The target is glucose-inhibited division protein B from Mycoplasmopsis felis.

Target sequence: MNKNQKVVYELCLKNNWNYEKLEKYVELIEEKNKVMNLTGFSGDKLWGDRILESLNFMKTIINDQNHIKFLDIGSGVGFPSLPYFIANPNFELDIFEPLQKRVNFLNLVKETLNLKILISIKKEWKKKKTKIFMI

Starting minibinder sequence: MEFTVLRIRDDGSASVSARLRDASGRIVLANMRIRLDQTPAEQRAAALETLLGRPVRPGEDARDFVDTGDPALDAQIIDAIDEAPAVAAALR

A model of the two together, with the target as the first chain:
Amino acid sequence: MNKNQKVVYELCLKNNWNYEKLEKYVELIEEKNKVMNLTGFSGDKLWGDRILESLNFMKTIINDQNHIKFLDIGSGVGFPSLPYFIANPNFELDIFEPLQKRVNFLNLVKETLNLKILISIKKEWKKKKTKIFMI
Amino acid sequence: MEFTVLRIRDDGSASVSARLRDASGRIVLANMRIRLDQTPAEQRAAALETLLGRPVRPGEDARDFVDTGDPALDAQIIDAIDEAPAVAAALR
């Protein structure tokens, strides 16, 4: 187990967060990144610089509050909101991501982990017809 | 407006999150990547590129693309993009 992976594991035990789903999420990132170049992070840097950082940041915002509604814009492969939602889904999460291949990955995560989230994509169009920038 | 610097990278870029709120009461994070070694105009363009998923073309303006259906949220997103140079200056 990587150093930062162990820190995340212990943090999940302390907080009764779902470490098993987080581990699967990281496995999906690493597998798909081999062919899709989704992120520049892998191994222990992924666990520390992305997973742990996201968990710590989101905890400062949610802080065990219930019924929070949250929208994450430009998250990429789900950072910072998705790791915290996977570990502790006590809030509502919508994700907006402009790149189709990243949306495809987010939907794979949603389906594999059975997450109740809404993932949206916005494409720009010519001024005269349709100009939708949905969040 | 609240900005959080999530990470400064070795290549001179920073991942920054602006915390906003829409009309429905949702907490909204606008995640942006900006480069500290760019001009103010380039920094605003880099922030917008995060939302577009592509490079900004010459003459493009955030007002042309930010249209969530919530004018108050739109204004906050535009303000967050316009603040990118000030955030970058604070990090130097």

All structures and binding effects here are computed, not measured, and may be mistaken.

Binder Asn31 hydrogen-bonds to target Asp72 and Ile73, while binder Leu73 has no stable contact. Is my colleague right that Asn31Asp+Leu73Ala weakens predicted binding?

Yes, so the starting design remains the running best. The binder shifts, Asp31 trades those hydrogen bonds for contact with target Pro80, and two salt bridges disappear elsewhere. A carboxylate may be unwelcome beside target Asp72, though neither mutation is tested alone.

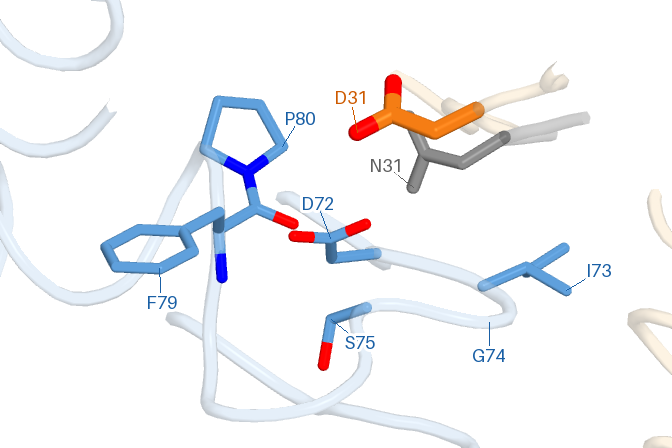
Asn31Asp, with the old side chain gray, the new one orange, and target residues including Asp72, Ile73 and Pro80 blue. Each close-up shows one of several predicted models, with close polar atoms joined by dashes; some don't hold up in repeat predictions, and the text doesn't count them.

Binder Arg54 pairs with target Glu124, Asp67 hydrogen-bonds to target Lys122, and Thr68 rests against target Ile135. What does Arg54His+Asp67Ser+Thr68Val do to affinity?

It leaves predicted affinity about unchanged and is not kept. The salt bridge goes, while Ser67 meets target Lys131 and Val68 meets target Trp125 and Met134. These loop contacts seem replaceable.

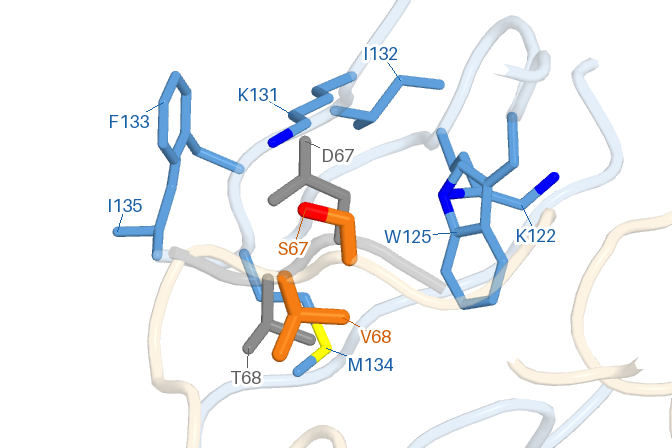
Asp67Ser+Thr68Val near target Lys122, Trp125, Lys131, Met134 and Ile135.

Gain, loss or no change from Ile27Phe, where the binder's third strand lies against target Ile61 and Phe70 and pairs with the target backbone at Lys69 and Leu71?

A predicted loss. The backbone bonds survive, but the ring contacts target Ile68 in place of Ile61, and binder Arg19 also loses Ile61. Compact, branched isoleucine probably fits this hydrophobic patch better.

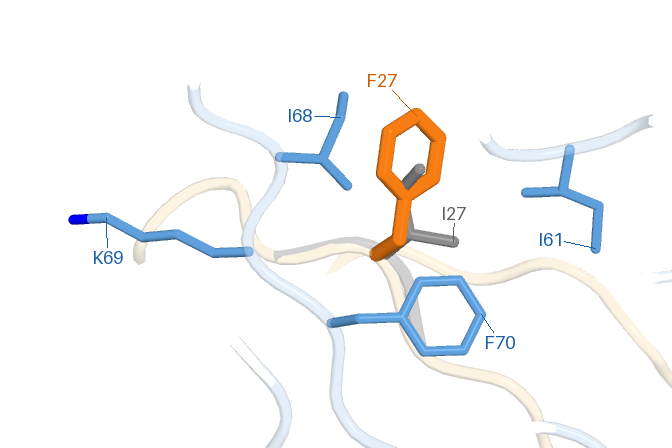
Ile27Phe among target Ile61, Ile68, Lys69 and Phe70.

Is Asp64Val, at a binder loop position with no lasting target contact, likely to harm binding?

No, it is predicted to be neutral, and it is not kept. Valine only grazes target Lys126, Lys127, Lys128 and Lys131, which probably offer it little hydrophobic shelter.

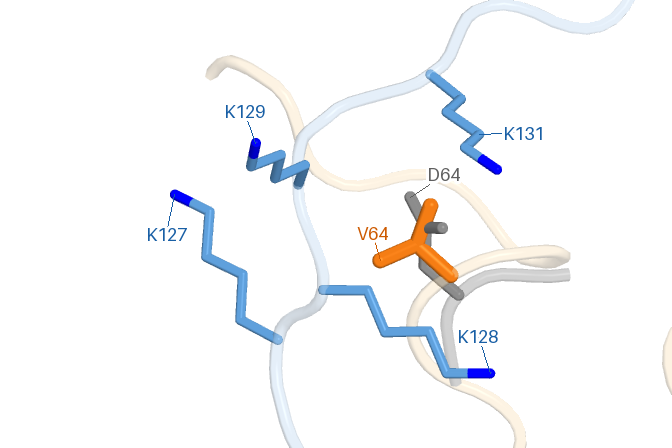
Asp64Val near target Lys127, Lys128, Lys129 and Lys131.

Ser15, on the binder's second strand, has no regular partner on the target. Is it true, as my colleague thinks, that Ser15Asp should bind more poorly than the running best?

No, it is predicted to bind more strongly and is carried forward. Asp15 forms a salt bridge with target Arg50, and binder Arg7 gains a hydrogen bond to the backbone of target Asp49. The new charge pair is the likely reason.

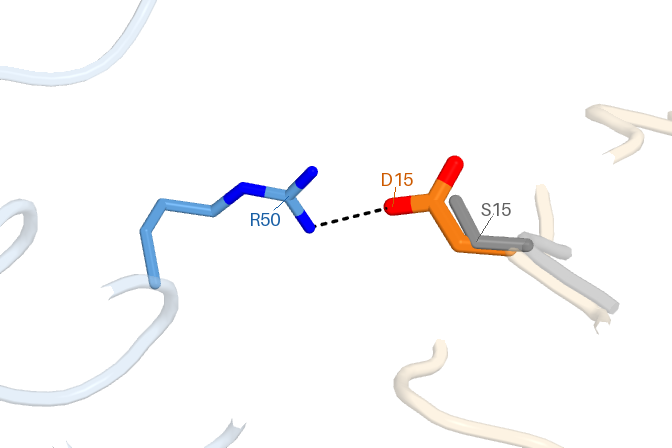
Ser15Asp beside target Arg50.

Binder Arg7 touches target Phe41 and pairs with Asp49 and Glu53. Binder Arg26 pairs with target Asp94, and Ile27 sits against target Ile61 and Phe70. What does Arg7Met+Arg26Tyr+Ile27Tyr do to affinity?

It lowers predicted affinity sharply. All three salt bridges vanish, Tyr26 loses packing against target Leu71, and Tyr27 reaches target Ile68. The blame cannot be divided, although Ile27Phe already suggests that a ring suits position 27 poorly.

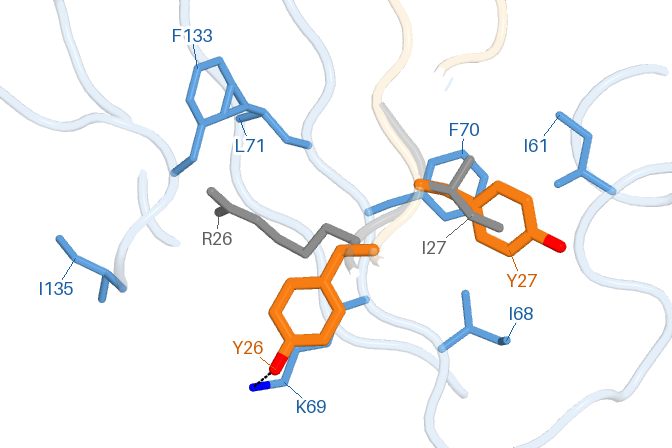
Arg26Tyr+Ile27Tyr with target Ile61, Ile68, Lys69, Phe70 and Leu71.

Binder Leu51 and Leu52 brush the target around Pro98, and binder Asp67 does so around Trp125. Gain, loss or no change from Leu51Ile+Leu52Phe+Asp67Arg?

No appreciable change is predicted, so the running best stays. Phe52 makes a backbone hydrogen bond with target Lys122, Ile51 remains marginal, and Arg67 finds no partner. The new side chains apparently add little.

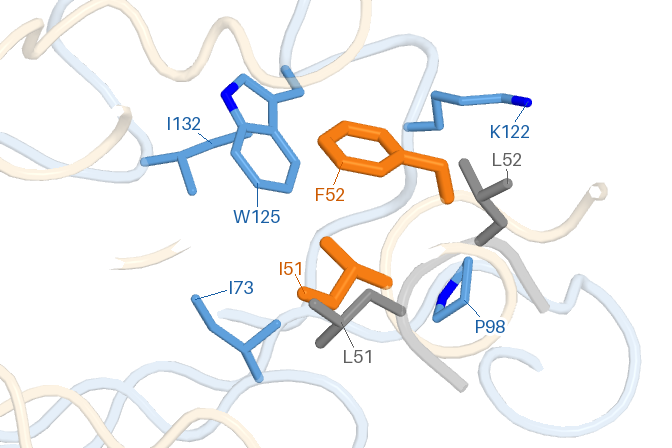
Leu51Ile+Leu52Phe near target Ile73, Pro98, Lys122, Trp125 and Ile132.

Binder Arg9 lies against target Phe41, near Arg50, while binder Arg26 lies along target Lys69 and Leu71 and pairs with Asp94. Is Arg9Leu+Arg26Phe likely to be harmful?

Yes, predicted binding is far worse. Both replacements keep the packing, but the Asp94 salt bridge is lost, as is the one from binder Arg7 to target Glu53. Hydrophobic contact seems a poor substitute for those charge pairs in this candidate.

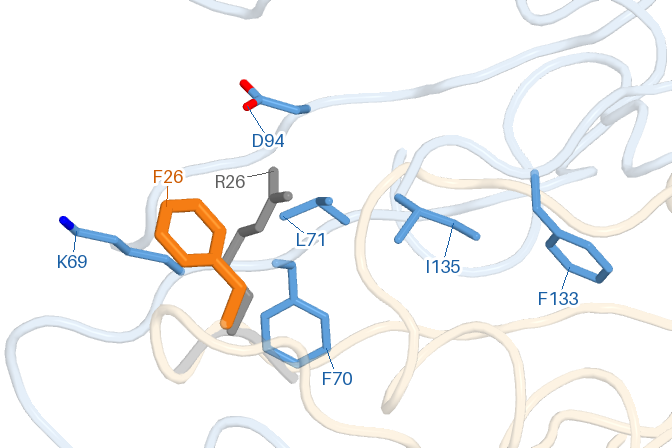
Arg26Phe with target Lys69, Phe70, Leu71 and Asp94.

Asp79, in the binder's second helix, makes no consistent target contact. My colleague expects Asp79Ala to weaken binding; do you agree?

No, predicted binding is comparable, and the mutation is dropped. Alanine does not engage the target either, which probably explains the indifference.

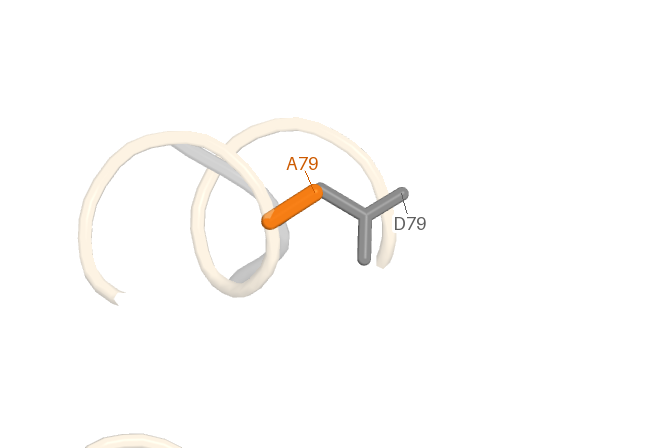
Asp79Ala, with no target residue near enough to draw.

Binder Thr50 lightly touches target Pro98, as binder Ile77 does target Ile73. What does Thr50Ala+Ile77Val do to affinity?

It lowers predicted affinity. Both smaller side chains lose touch with the target, and binder Arg7 loses its hydrogen bond to the backbone of target Asp49. Trimming the helices might loosen the binder's own packing, but such faint contacts do not settle the cause.

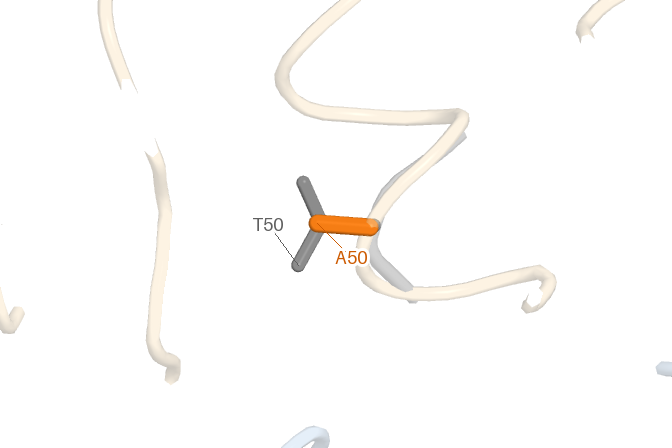
Thr50Ala, with no target residue within drawing range.

Gain, loss or no change from Ile27Arg+Ala30Gly, given that Ile27 packs against target Ile61 and Phe70 and Ala30 just reaches target Ile73?

A large predicted loss. Arg27 keeps the strand pairing and the Phe70 contact, but hydrogen-bonds to the backbone of Ile61 instead of packing against it. A charge in a hydrophobic patch and a flexible glycine in a strand could both be costly.

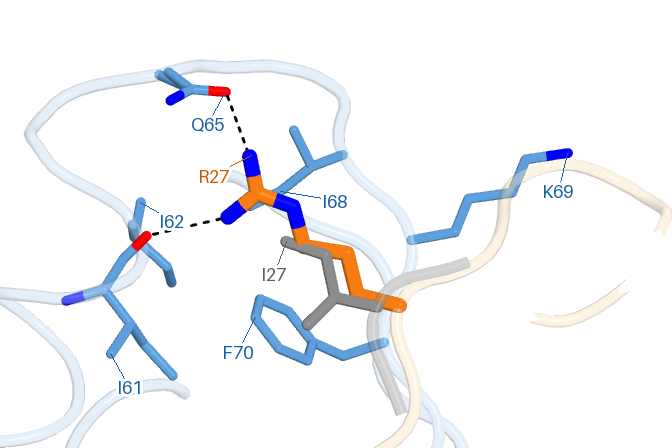
Ile27Arg among target Ile61, Ile62, Gln65, Ile68 and Phe70.

Binder Asn31 hydrogen-bonds to target Asp72 and Ile73, Arg57 has no stable contact, and Asp64 skims target Lys126 and Lys127. Is my colleague right to expect poorer binding from Asn31Ile+Arg57Met+Asp64Leu?

Yes, predicted binding is much poorer. The binder shifts, and Ile31 now touches target Phe70 and pairs with the backbone of Leu71 instead of Ile73. Both candidates that replace Asn31 move the binder, suggesting that its amide helps align the strand, though each carries other mutations.

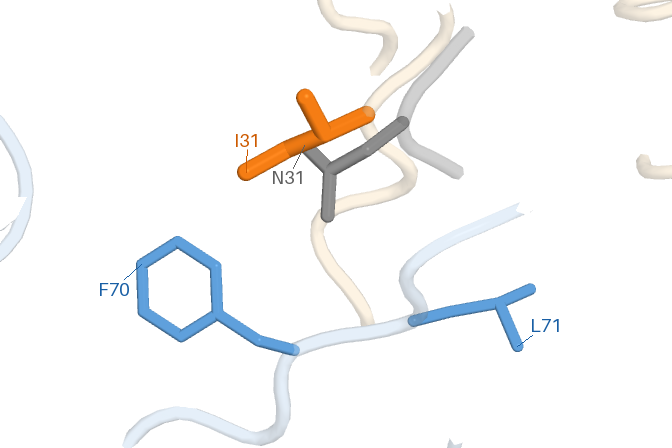
Asn31Ile near target Phe70 and Leu71, with the old binder laid onto the new pose.

Binder Arg26 packs against target Lys69 and Leu71 and forms a salt bridge with Asp94. What does Arg26Lys do to affinity?

It lowers predicted affinity. Lysine keeps all those partners and adds target Phe70, so the contacts do not explain the drop. Arginine's broad guanidinium group may offer better hydrogen-bonding geometry than a simple amine.

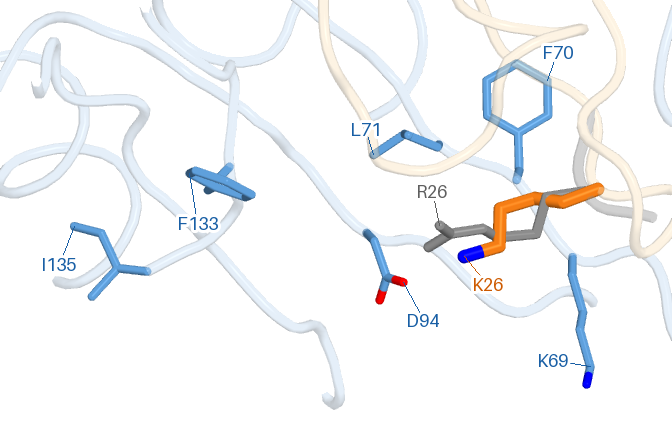
Arg26Lys with target Lys69, Phe70, Leu71 and Asp94.

Binder Arg26 pairs with target Asp94, Asp64 grazes target Lys126 and Lys127, and Phe65 rests on target Trp125 and Lys126. Gain, loss or no change from Arg26Ser+Asp64Asn+Phe65Leu?

A predicted loss. Leu65 keeps its partners and Asn64 stays peripheral, but Ser26 no longer reaches target Asp94 or Leu71. That makes the missing arginine the likeliest cause.

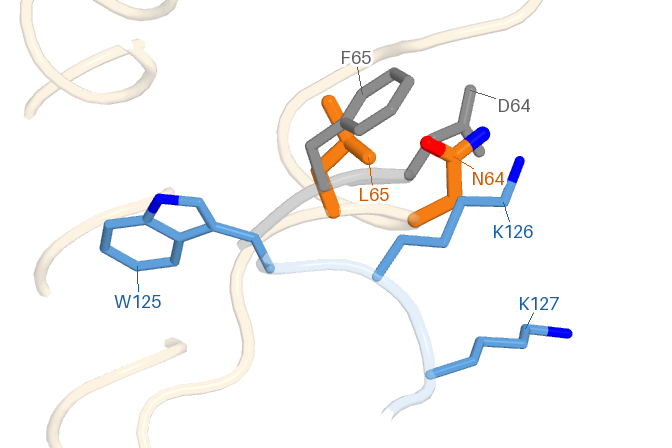
Asp64Asn+Phe65Leu beside target Trp125, Lys126 and Lys127.

Binder Arg7 touches target Phe41, pairs with Asp49 and Glu53, and sits near Arg50, while binder Ala75 has no stable contact. Is Arg7Ala+Ala75Arg likely to be harmful?

No, it is predicted to help, and both mutations join the running best. Ala7 gives up the salt bridges and packs against target Arg50, binder Arg9 hydrogen-bonds to the backbone of target Thr39, and binder Leu6 reaches target Pro80. Relief of repulsion near Arg50 may contribute; if so, other effects outweigh it in the Arg7Met candidate. Arg75 finds no partner, but an indirect role is possible.

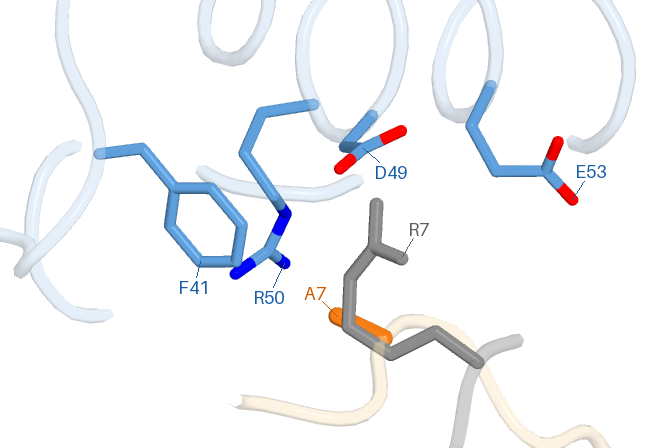
Arg7Ala with target Phe41, Asp49, Arg50 and Glu53.

Binder Arg9 contacts target Thr39 and Phe41, Leu51 brushes the target around Pro98, and Phe65 lies against target Lys129 and Thr130 with a backbone bond to Ile132. Should Arg9Phe+Leu51Gln+Phe65Trp bind more poorly, as my colleague thinks?

Yes, it is predicted to bind far more poorly. The binder shifts and loses the Thr39 and Ile132 hydrogen bonds, although Gln51 packs against target Pro98, Phe133 and Met134. The lost bonds may matter, but no single mutation can be blamed.

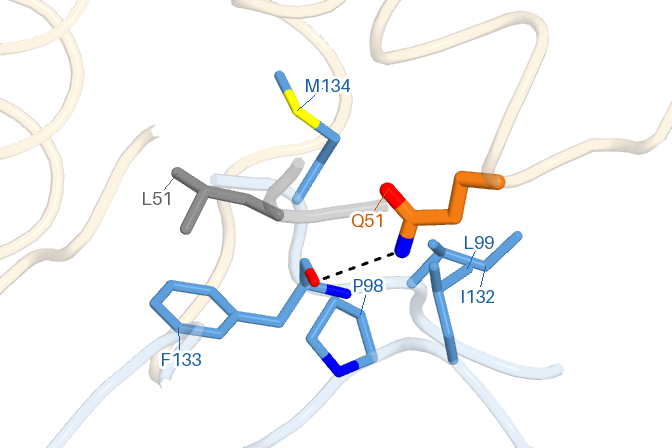
Leu51Gln near target Pro98, Phe133 and Met134, with the old binder superimposed on the new pose.

Binder Leu29 nestles among target Phe57, Phe70 and Pro80, with backbone bonds to Leu71 and Ile73. What does Leu29Tyr do to affinity?

It greatly lowers predicted affinity. The backbone bonds hold, but tyrosine exchanges Pro80 for target Ile61, which binder Arg19 no longer touches. The larger ring and its hydroxyl probably fit this hydrophobic pocket badly.

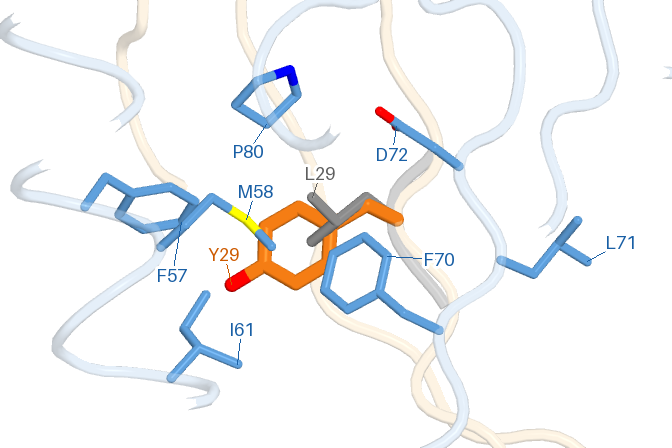
Leu29Tyr among target Phe57, Met58, Ile61, Phe70 and Pro80.

Binder Leu6 touches target Phe57 and Pro80, Leu51 skims target Pro98, and Phe65 meets target Lys129, Thr130 and Ile132. Gain, loss or no change from Leu6Phe+Leu51Ile+Phe65Trp?

Essentially no predicted change, so the running best stands. In a shifted pose, Phe6 adds target Glu53, while Ile51 and Trp65 settle against target Trp125. These contacts may merely offset lost hydrogen bonds to target Thr39 and Ile132.

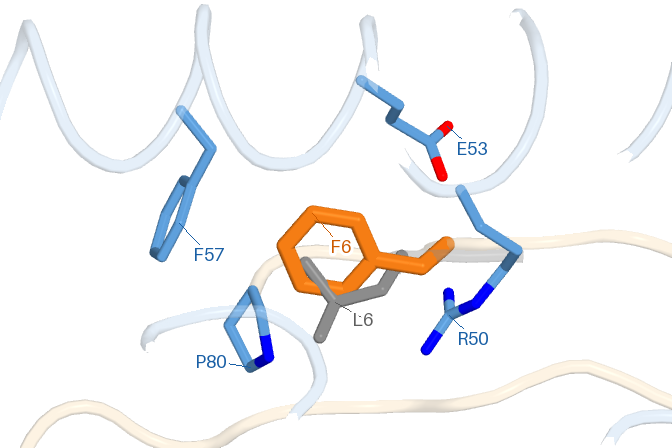
Leu6Phe with target Arg50, Glu53, Phe57 and Pro80.

Binder Met1 has no lasting contact, and Ala30 and Ile77 only graze target Ile73. Is Met1Ala+Ala30Phe+Ile77Leu likely to be harmful?

No, it is predicted to be beneficial and becomes the running best. Phe30 packs against Ile73, and binder Leu51 and Leu52 engage target Trp125, while Ala1 and Leu77 gain no partners. Covering Ile73 with a larger hydrophobic side chain is a plausible reason, though Ala30Phe is not tested alone.

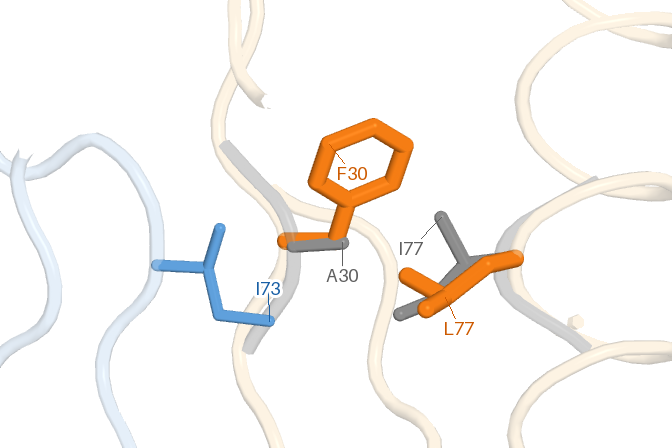
Ala30Phe+Ile77Leu beside target Ile73.

Which design is best overall?

That last candidate, which carries Met1Ala+Arg7Ala+Ser15Asp+Ala30Phe+Ala75Arg+Ile77Leu. It is predicted to bind far better than the start, and its interface is modelled with confidence.

Final sequence: AEFTVLAIRDDGSADVSARLRDASGRIVLFNMRIRLDQTPAEQRAAALETLLGRPVRPGEDARDFVDTGDPALDRQLIDAIDEAPAVAAALR

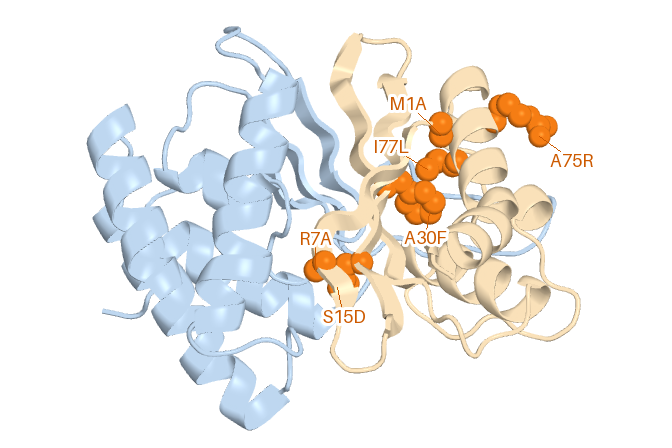
The whole final complex, with the target pale blue, the binder pale orange, and side chains that differ from the start as orange spheres.

What does this target want from a binder?

The predictions favor a binder strand, positions 26 to 31, that pairs with the target backbone at Lys69, Leu71 and Ile73. Along it they prefer arginine at 26 for target Asp94, compact aliphatic residues at 27 and 29 for the hydrophobic surface around target Phe57 and Phe70, and asparagine at 31 for target Asp72 and Ile73. On the strand's other face, binder Val28 and Phe30 cover target Leu71 and Ile73.

Near target Arg50, they favor aspartate at binder position 15 and, less certainly, a small neutral residue at 7. Binder Arg9 seems worth keeping against target Thr39 and Phe41, while the loop contacts near the target's C-terminal end appear more interchangeable.

They disfavor aromatic rings at binder positions 27 and 29, and even lysine at 26. On the weaker evidence of combined mutations, they also disfavor a positive charge at 27, replacing Asn31, and trimming positions 50 and 77 together. Intact backbone pairing is not enough in these models: the side chains along the strand must fit too.